Designing a minibinder for FlhB

The target is the flagellar biosynthetic protein FlhB from Methylobacterium.

Target sequence: MILANPTHYAIALRYDQGENDAPMVLAKGKDLIALRIREIAEKHRIEVVIDKALTRAMYDHVEVDRAIPAEFYRAVANLLVYVITRKGR

Starting binder sequence: SRRAQRLYNILKLLILELAAEKKRKKLRAERGGEVSLEELLNPDISGFKISDLDKDDVVNYVRDFVEENGLSEEDFEMMKAMIDEKYAQ

Modelled complex:
Amino acid sequence: MILANPTHYAIALRYDQGENDAPMVLAKGKDLIALRIREIAEKHRIEVVIDKALTRAMYDHVEVDRAIPAEFYRAVANLLVYVITRKGR
Amino acid sequence: SRRAQRLYNILKLLILELAAEKKRKKLRAERGGEVSLEELLNPDISGFKISDLDKDDVVNYVRDFVEENGLSEEDFEMMKAMIDEKYAQ
């Protein structure tokens, strides 16, 4: 799943299949790098979710190859609900 | 299924949030006012196991989350089954 502020930021998250692991940050990017992340996601049919506020708040507080900080667990859970309910899935 | 996988990812985040909150309460009880804001926002739960959480607390938290976020009773039953499975091991 990719979190994006449409033109400025992108954060790529991987949900590990491990028992109780928080989502892992695979990549993050600003401006041109953010566009590259979104292009790769589209090519591989990875879901892209637009949330300007959450993406901006997370960008400075996440690190590549680290789990997301605990302060974002509930916000990401809410985002996944939005994905489910938005498309009736 | 795709919905079931998304519900499972949500469940993992909710369990992690409960683990983080349990750690926050423990830190405040043991160290009082010496706990920094940073430690409260991002407590260390690296040694966490599902057995550290009371099953009823997990079920109730998930039920409240489902109701607050407009998920269906069917969604709750799927997540409840996943909880049951985690505690059966």

All the structures and binding effects described here are predicted by computation, and none has been measured.

What does R3K do in the binder's first helix, where Arg3 only grazes the target's Ile84? The mutant ranks about level with the starting design, which remains the parent sequence. Lysine rests against Ile84, and the binder's Lys86 gains a salt bridge to the target's Glu19, but neither contact seems to add much.

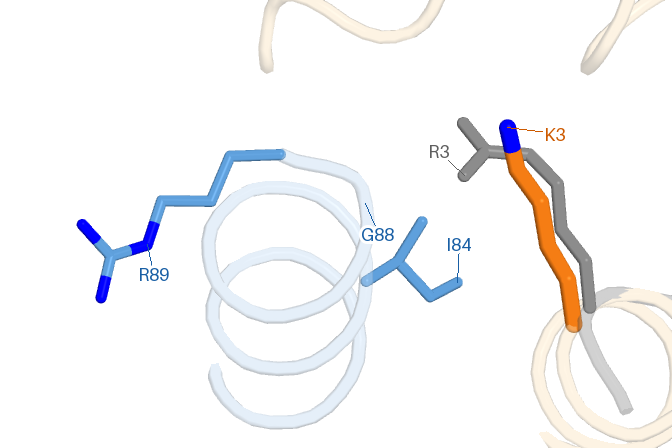
R3K is shown with the old side chain in gray, the new one in orange, and the target's Ile84, Gly88 and Arg89 in blue. The close-ups each come from a single predicted structure, whose polar contacts are dashed; a bond that most other predictions lack is treated as absent in the text.

The binder's Asn9 lies against the target's Tyr15, so how does the more hydrophobic N9M fare? Predicted affinity is essentially unchanged, and Asn9 stays. Methionine keeps Tyr15 and also reaches the target's Leu80, a reminder that an added contact need not improve a design.

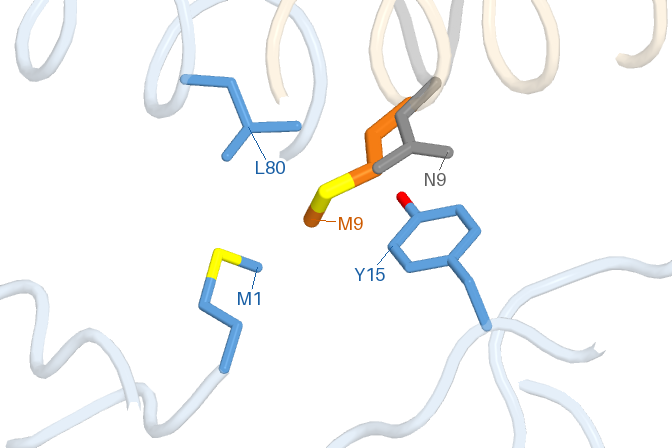
N9M is shown beside the target's Met1, Tyr15 and Leu80.

What happens with I10A and A20R, given that the binder's Ile10 rests on the target's Leu80 and Val81, while Ala20 just brushes the target's Ala70? The mutant ranks worse and is dropped. It has no reliably modelled position on the target. Alanine probably leaves a hydrophobic patch uncovered, although the bulky new arginine could also contribute.

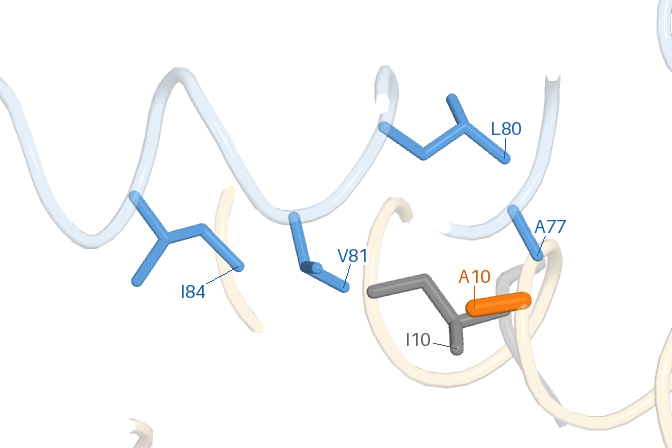
I10A appears with the target's Ala77, Leu80, Val81 and Ile84.

The binder's Leu13 nestles among the target's Pro23, Tyr73, Val76 and Ala77, and Leu16 meets the target's Asn20, Ala22 and Tyr73. What follows from L13N with L16V? The pair scores below the parent sequence, and its placement is too uncertain to assign contacts. A polar amide plausibly suits the hydrophobic site poorly, and the shorter valine may lack reach, but the effects cannot be separated.

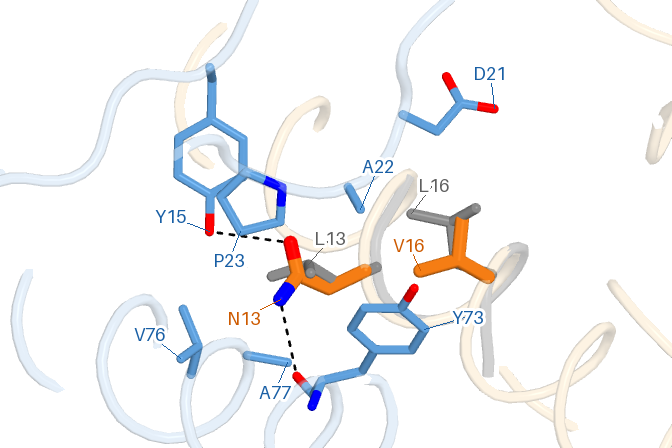
L13N and L16V are drawn among target residues including Ala22, Pro23, Tyr73 and Val76.

The binder's Arg6 forms a salt bridge with the target's Glu47 and touches its Val83 and Ile84, while Tyr61, in the binder's third helix, hydrogen bonds to the target's Arg74. How do R6L and Y61F perform together? Predicted affinity is higher, and this mutant becomes the parent sequence. Leu6 keeps Ile84, Phe61 only skims Arg74, and the binder's Arg2 takes over the bridge to Glu47. Leucine may suit the hydrophobic surface while Arg2 covers the charge, though either replacement could be responsible.

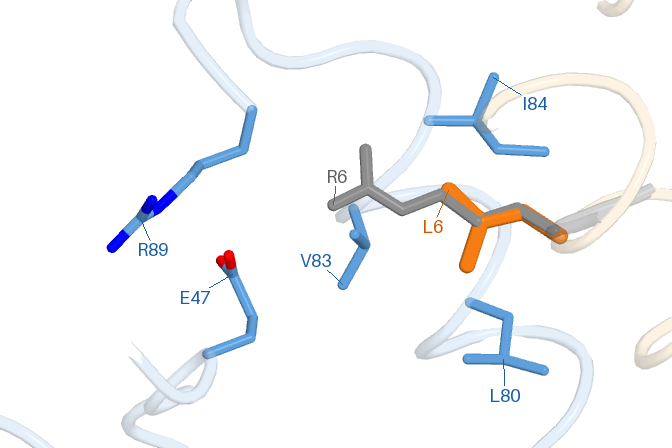
R6L is shown near the target's Glu47, Val83 and Ile84.

Do I15Q and I50Q matter, when these binder isoleucines, in the first helix and a loop, each just graze the target's Asn20? The ranking hardly moves, and neither is kept. Gln15 has no lasting contact and Gln50 still only grazes Asn20, so both positions appear peripheral.

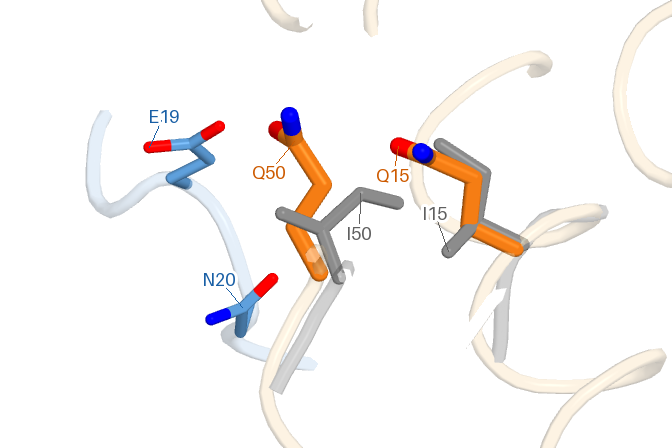
I50Q and I15Q are drawn with the target's Glu19 and Asn20.

What about L13A with L14V, where the binder's Leu13 fills the site around the target's Tyr73 and Leu14 lightly touches the target's Arg74 and Ala77? This mutant is predicted to bind far worse. Ala13 retains only Ala77, which Val14 merely brushes. The binder's Glu17 picks up Arg74, but its Leu16 and Phe65 lose the target's Asn20 and Asn78, respectively. Emptying the Leu13 site is the likeliest cause, though valine, a poorer helix former, may add to it.

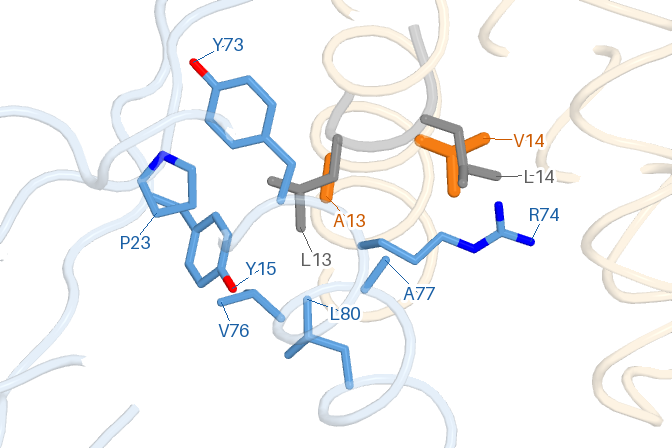
L13A and L14V appear among the target's Pro23, Tyr73, Arg74, Val76 and Ala77.

In the current parent sequence, Arg3 leans on the target's Ile84. What comes of removing its charge with R3Q? The mutant scores about the same, and arginine stays. Glutamine also leans on Ile84, suggesting that this contact does not depend on a positive charge.

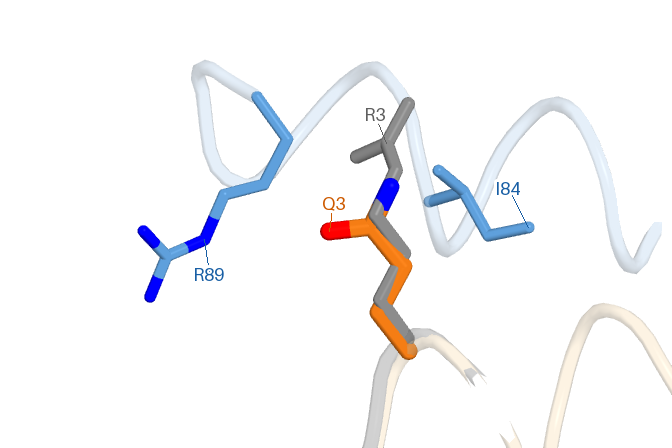
R3Q is shown beside the target's Ile84 and Arg89.

How does I10W fare alongside P43V, with the binder's Ile10 covering the target's Leu80 and Val81, and its loop residue Pro43 skimming the target's Ala70? The pair scores far below the parent sequence. Val43 still skims Ala70, while Trp10 spreads over the target's Ala77, Leu80, Val81 and Ile84 and hydrogen bonds to the Ala77 backbone. Other contacts come and go, and the binder's Asn42 loses its hydrogen bonds to the target's backbone. The large ring may push the binder out of register, although losing proline could also unsettle the loop.

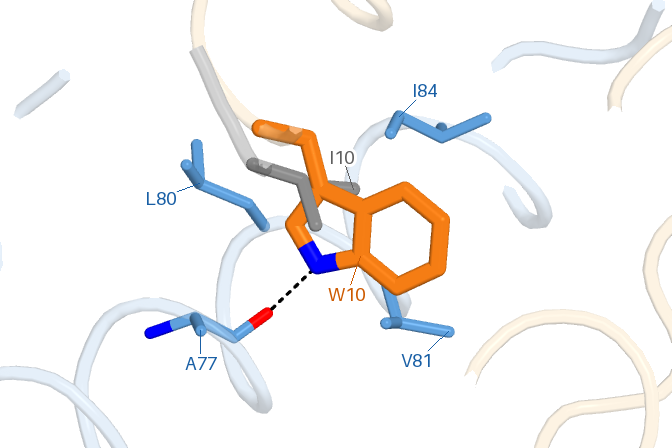
I10W is drawn with the target's Ala77, Leu80, Val81 and Ile84.

Glu68, in the binder's third helix, now makes only slight contact with the target's Arg74. What does the charge reversal E68K do? Predicted affinity stays much the same, so the parent sequence stands. Lys68 finds no stable partner, and the salt bridge that Glu68 makes with Arg74 in the starting design looks dispensable.

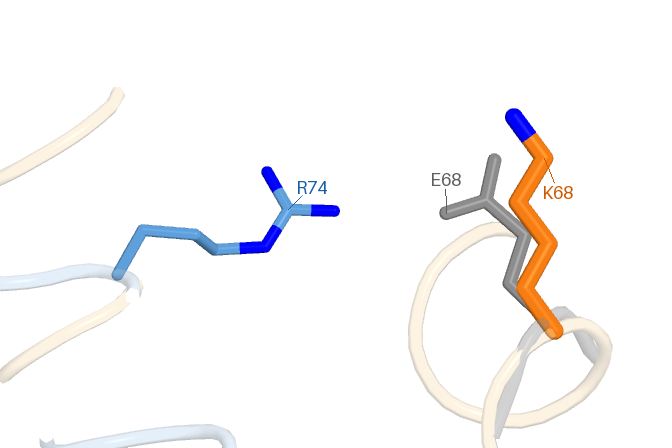
E68K appears with the target's Arg74.

The binder's loop residue Asn42 hydrogen bonds to the backbone of the target's Ala70 and Glu71 and to the Glu71 side chain. The binder's Phe65 covers the target's Arg74, Ala77, Asn78 and Val81. Where do N42T and F65N leave the design? It ranks far worse, with no dependable model of the complex. Threonine may fail to reproduce the hydrogen bonds, and asparagine lacks the broad aromatic face, so either loss could explain the result.

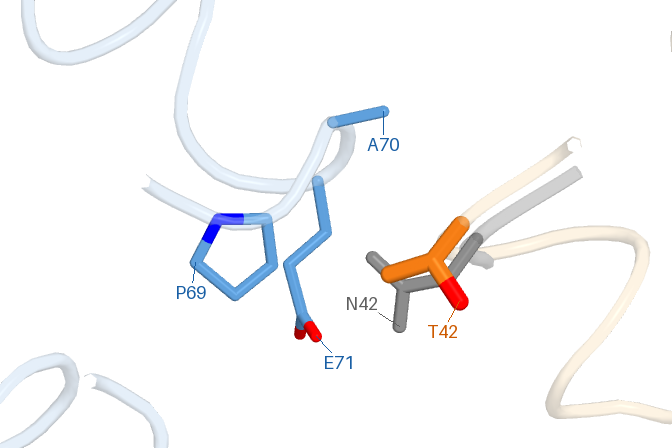
N42T is shown by the target's Pro69, Ala70 and Glu71.

Does L7F make a difference where the binder's Leu7 sits against the target's Ile84? It scores on a par with the parent sequence and is not kept. Phenylalanine sits against the same residue, so there seems to be room for a ring but no reward for one.

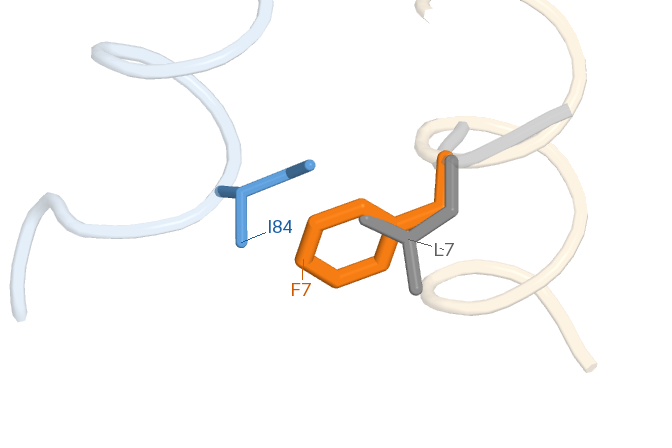
L7F is drawn next to the target's Ile84.

What if L13Y alters the binder leucine lodged among the target's Pro23, Tyr73, Val76 and Ala77, while L41I alters a second-helix leucine resting on the target's Glu71? Predicted affinity is far lower, and the binder cannot be placed with confidence. Tyrosine is probably too large or too polar for the site, though a contribution from Ile41 cannot be excluded.

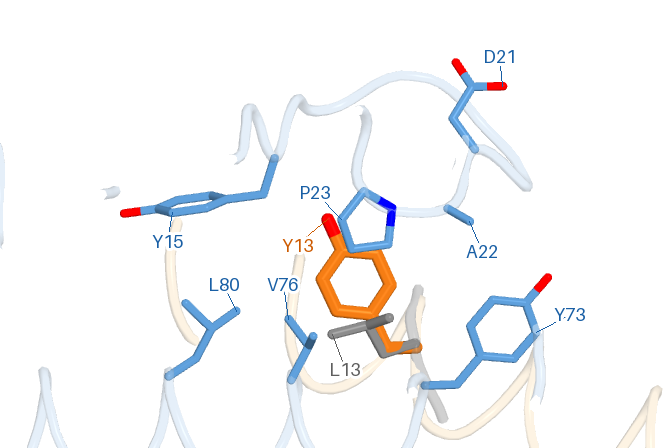
L13Y appears among target residues including Tyr15, Pro23, Tyr73 and Val76.

The binder's loop residue Leu71 touches the target's Val81, so what is the effect of the polar replacement L71Q? The mutant ranks about the same, and leucine stays. Glutamine still touches Val81, perhaps because its methylene groups are enough for this contact.

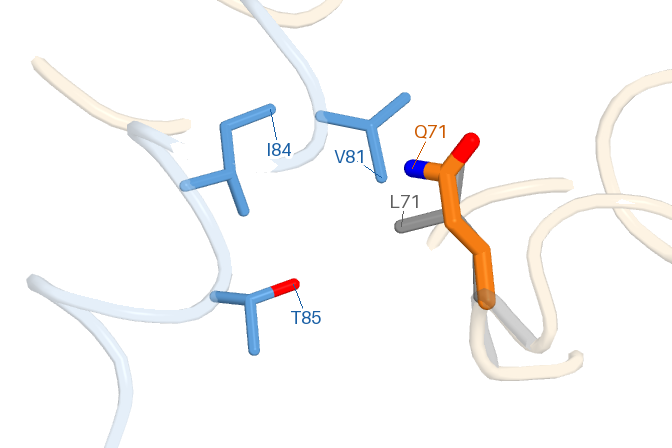
L71Q is shown with the target's Val81, Ile84 and Thr85.

What happens when R3H and R24I remove two binder arginines, the first leaning on the target's Ile84 and the second grazing its Ala70? Predicted affinity changes little, and neither replacement is adopted. His3 only brushes Ile84, and Ile24 has no lasting contact. Among other shifts, the binder's Asn42 loses its hydrogen bonds to the target's Glu71 but keeps the one to Ala70 and meets the target's Pro69. Neither the arginines nor those Glu71 bonds appear essential.

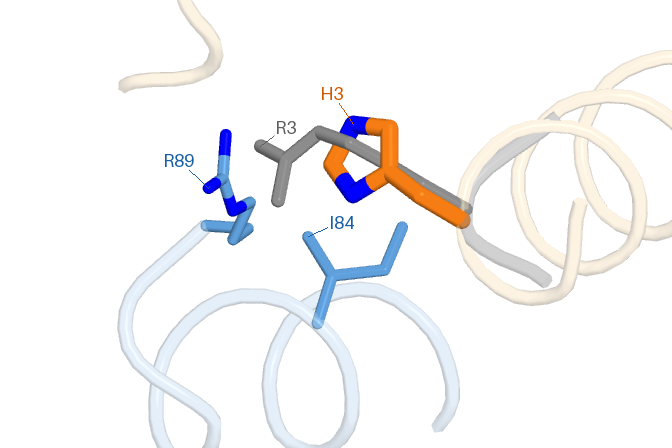
R3H is drawn near the target's Ile84 and Arg89.

The binder's Arg2 holds the salt bridge to the target's Glu47, while its Leu18 has no regular target contact. How does R2Y with L18K compare? The mutant scores above the parent sequence and takes its place. Tyr2 lies against the target's Lys87, and Lys18 stays off the target. The ring may fit well along the hydrocarbon stretch of Lys87, or lysine may suit the binder's own helix at position 18, but the pair does not tell us which matters.

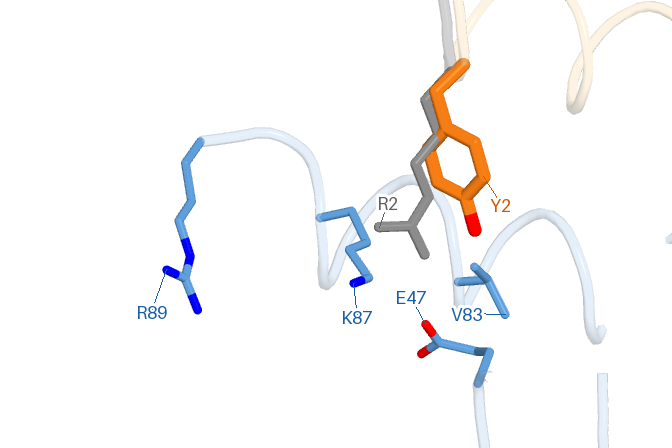
R2Y appears with the target's Glu47, Val83, Lys87 and Arg89.

What do L7Y and L16I bring, when the binder's Leu7 touches the target's Ile84 and Leu16 touches the target's Ala22 and Tyr73? This mutant is predicted to bind worse. Both new residues keep those partners, and the binder even gains contacts with the target's Val83 and Ile84, so the contacts do not explain the decline. Isoleucine's branching near the backbone may fit poorly, but the tyrosine cannot be ruled out.

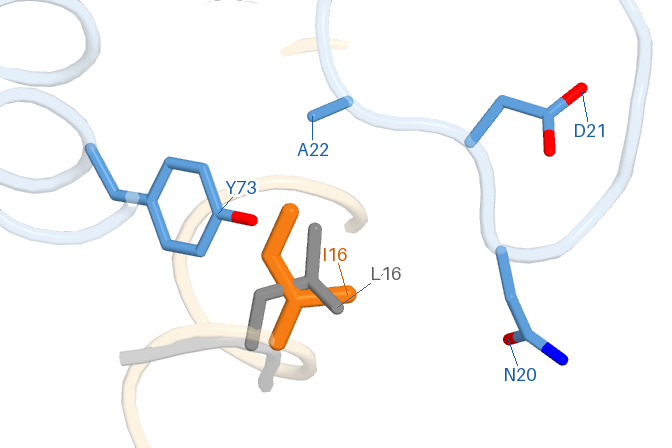
L16I is shown beside the target's Asn20, Asp21, Ala22 and Tyr73.

Leu37, in the binder's second helix, makes no consistent contact with the target. What does L37E do? It ranks better and is carried into the parent sequence. Glu37 makes no consistent contact either, although the binder's Asn42 now also presses against the target's Glu71. The effect may be indirect, through the nearby loop or the binder's surface charge, but the contacts leave it largely unexplained.

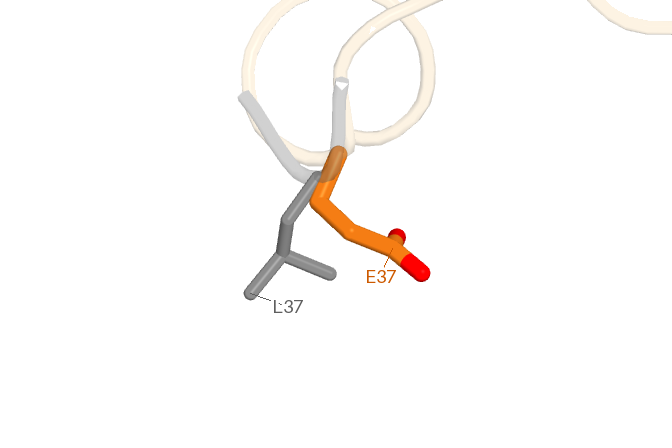
L37E is shown with no target residue near enough to draw.

How does L16F fare on its own, where the binder's Leu16 rests on the target's Ala22 and Tyr73? Predicted affinity is lower, and leucine stays. Phenylalanine keeps both partners and adds the target's Asn20 and Asp21. Since the mutants carrying valine or isoleucine here also rank worse, the shape of leucine may matter more than the extent of contact.

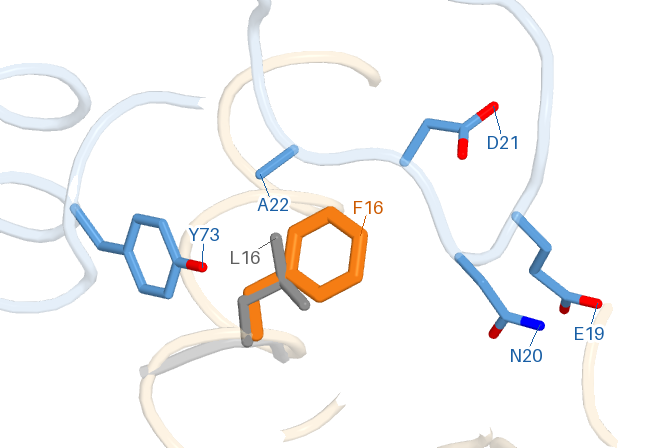
L16F is drawn with the target's Glu19, Asn20, Asp21, Ala22 and Tyr73.

The best design overall carries R6L, Y61F, R2Y, L18K and L37E. It ranks far better than the starting design, and its interface is predicted with confidence.

Final binder sequence: SYRAQLLYNILKLLILEKAAEKKRKKLRAERGGEVSEEELLNPDISGFKISDLDKDDVVNFVRDFVEENGLSEEDFEMMKAMIDEKYAQ

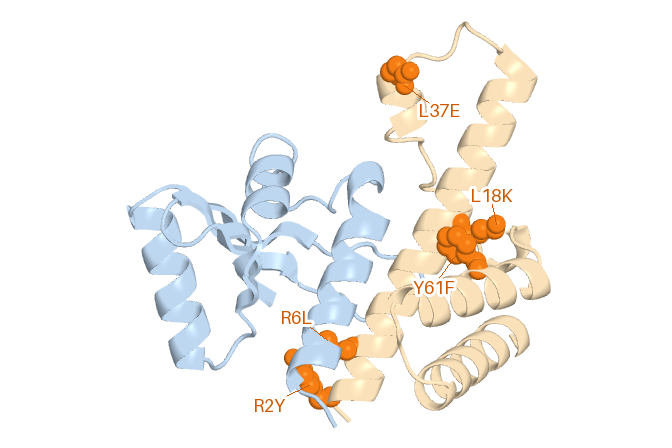
The whole final complex shows the target in pale blue and the binder in pale orange, with side chains that differ from the start as orange spheres.

What, then, does this target want from a binder? The predictions favor medium-sized aliphatic side chains along the binder's first helix: Ile10 on the target's Leu80 and Val81, Leu13 among the target's Pro23, Tyr73, Val76 and Ala77, and Leu16 on the target's Ala22 and Tyr73. They also favor keeping the binder's aromatic Phe65 across the target helix from Arg74 to Val81, together with the binder's Asn42, whose amide reaches the target's backbone at Ala70. Of these positions, only 16 is tested alone, so the others are inferred from paired replacements.

Around that core, the favored binder has Tyr2 against the target's Lys87 and Leu6 against its Ile84, along with Phe61 and charged residues at binder positions 18 and 37, off the interface. Only Glu37 has a gain shown in isolation. Binder positions 3, 9, 15, 24, 50, 68 and 71 tolerate the replacements tried, and position 7 accepts phenylalanine. The predictions argue against shrinking the hydrophobic core residues, making them polar, or putting aromatic rings at binder positions 10, 13 and 16, even where a ring touches more of the target.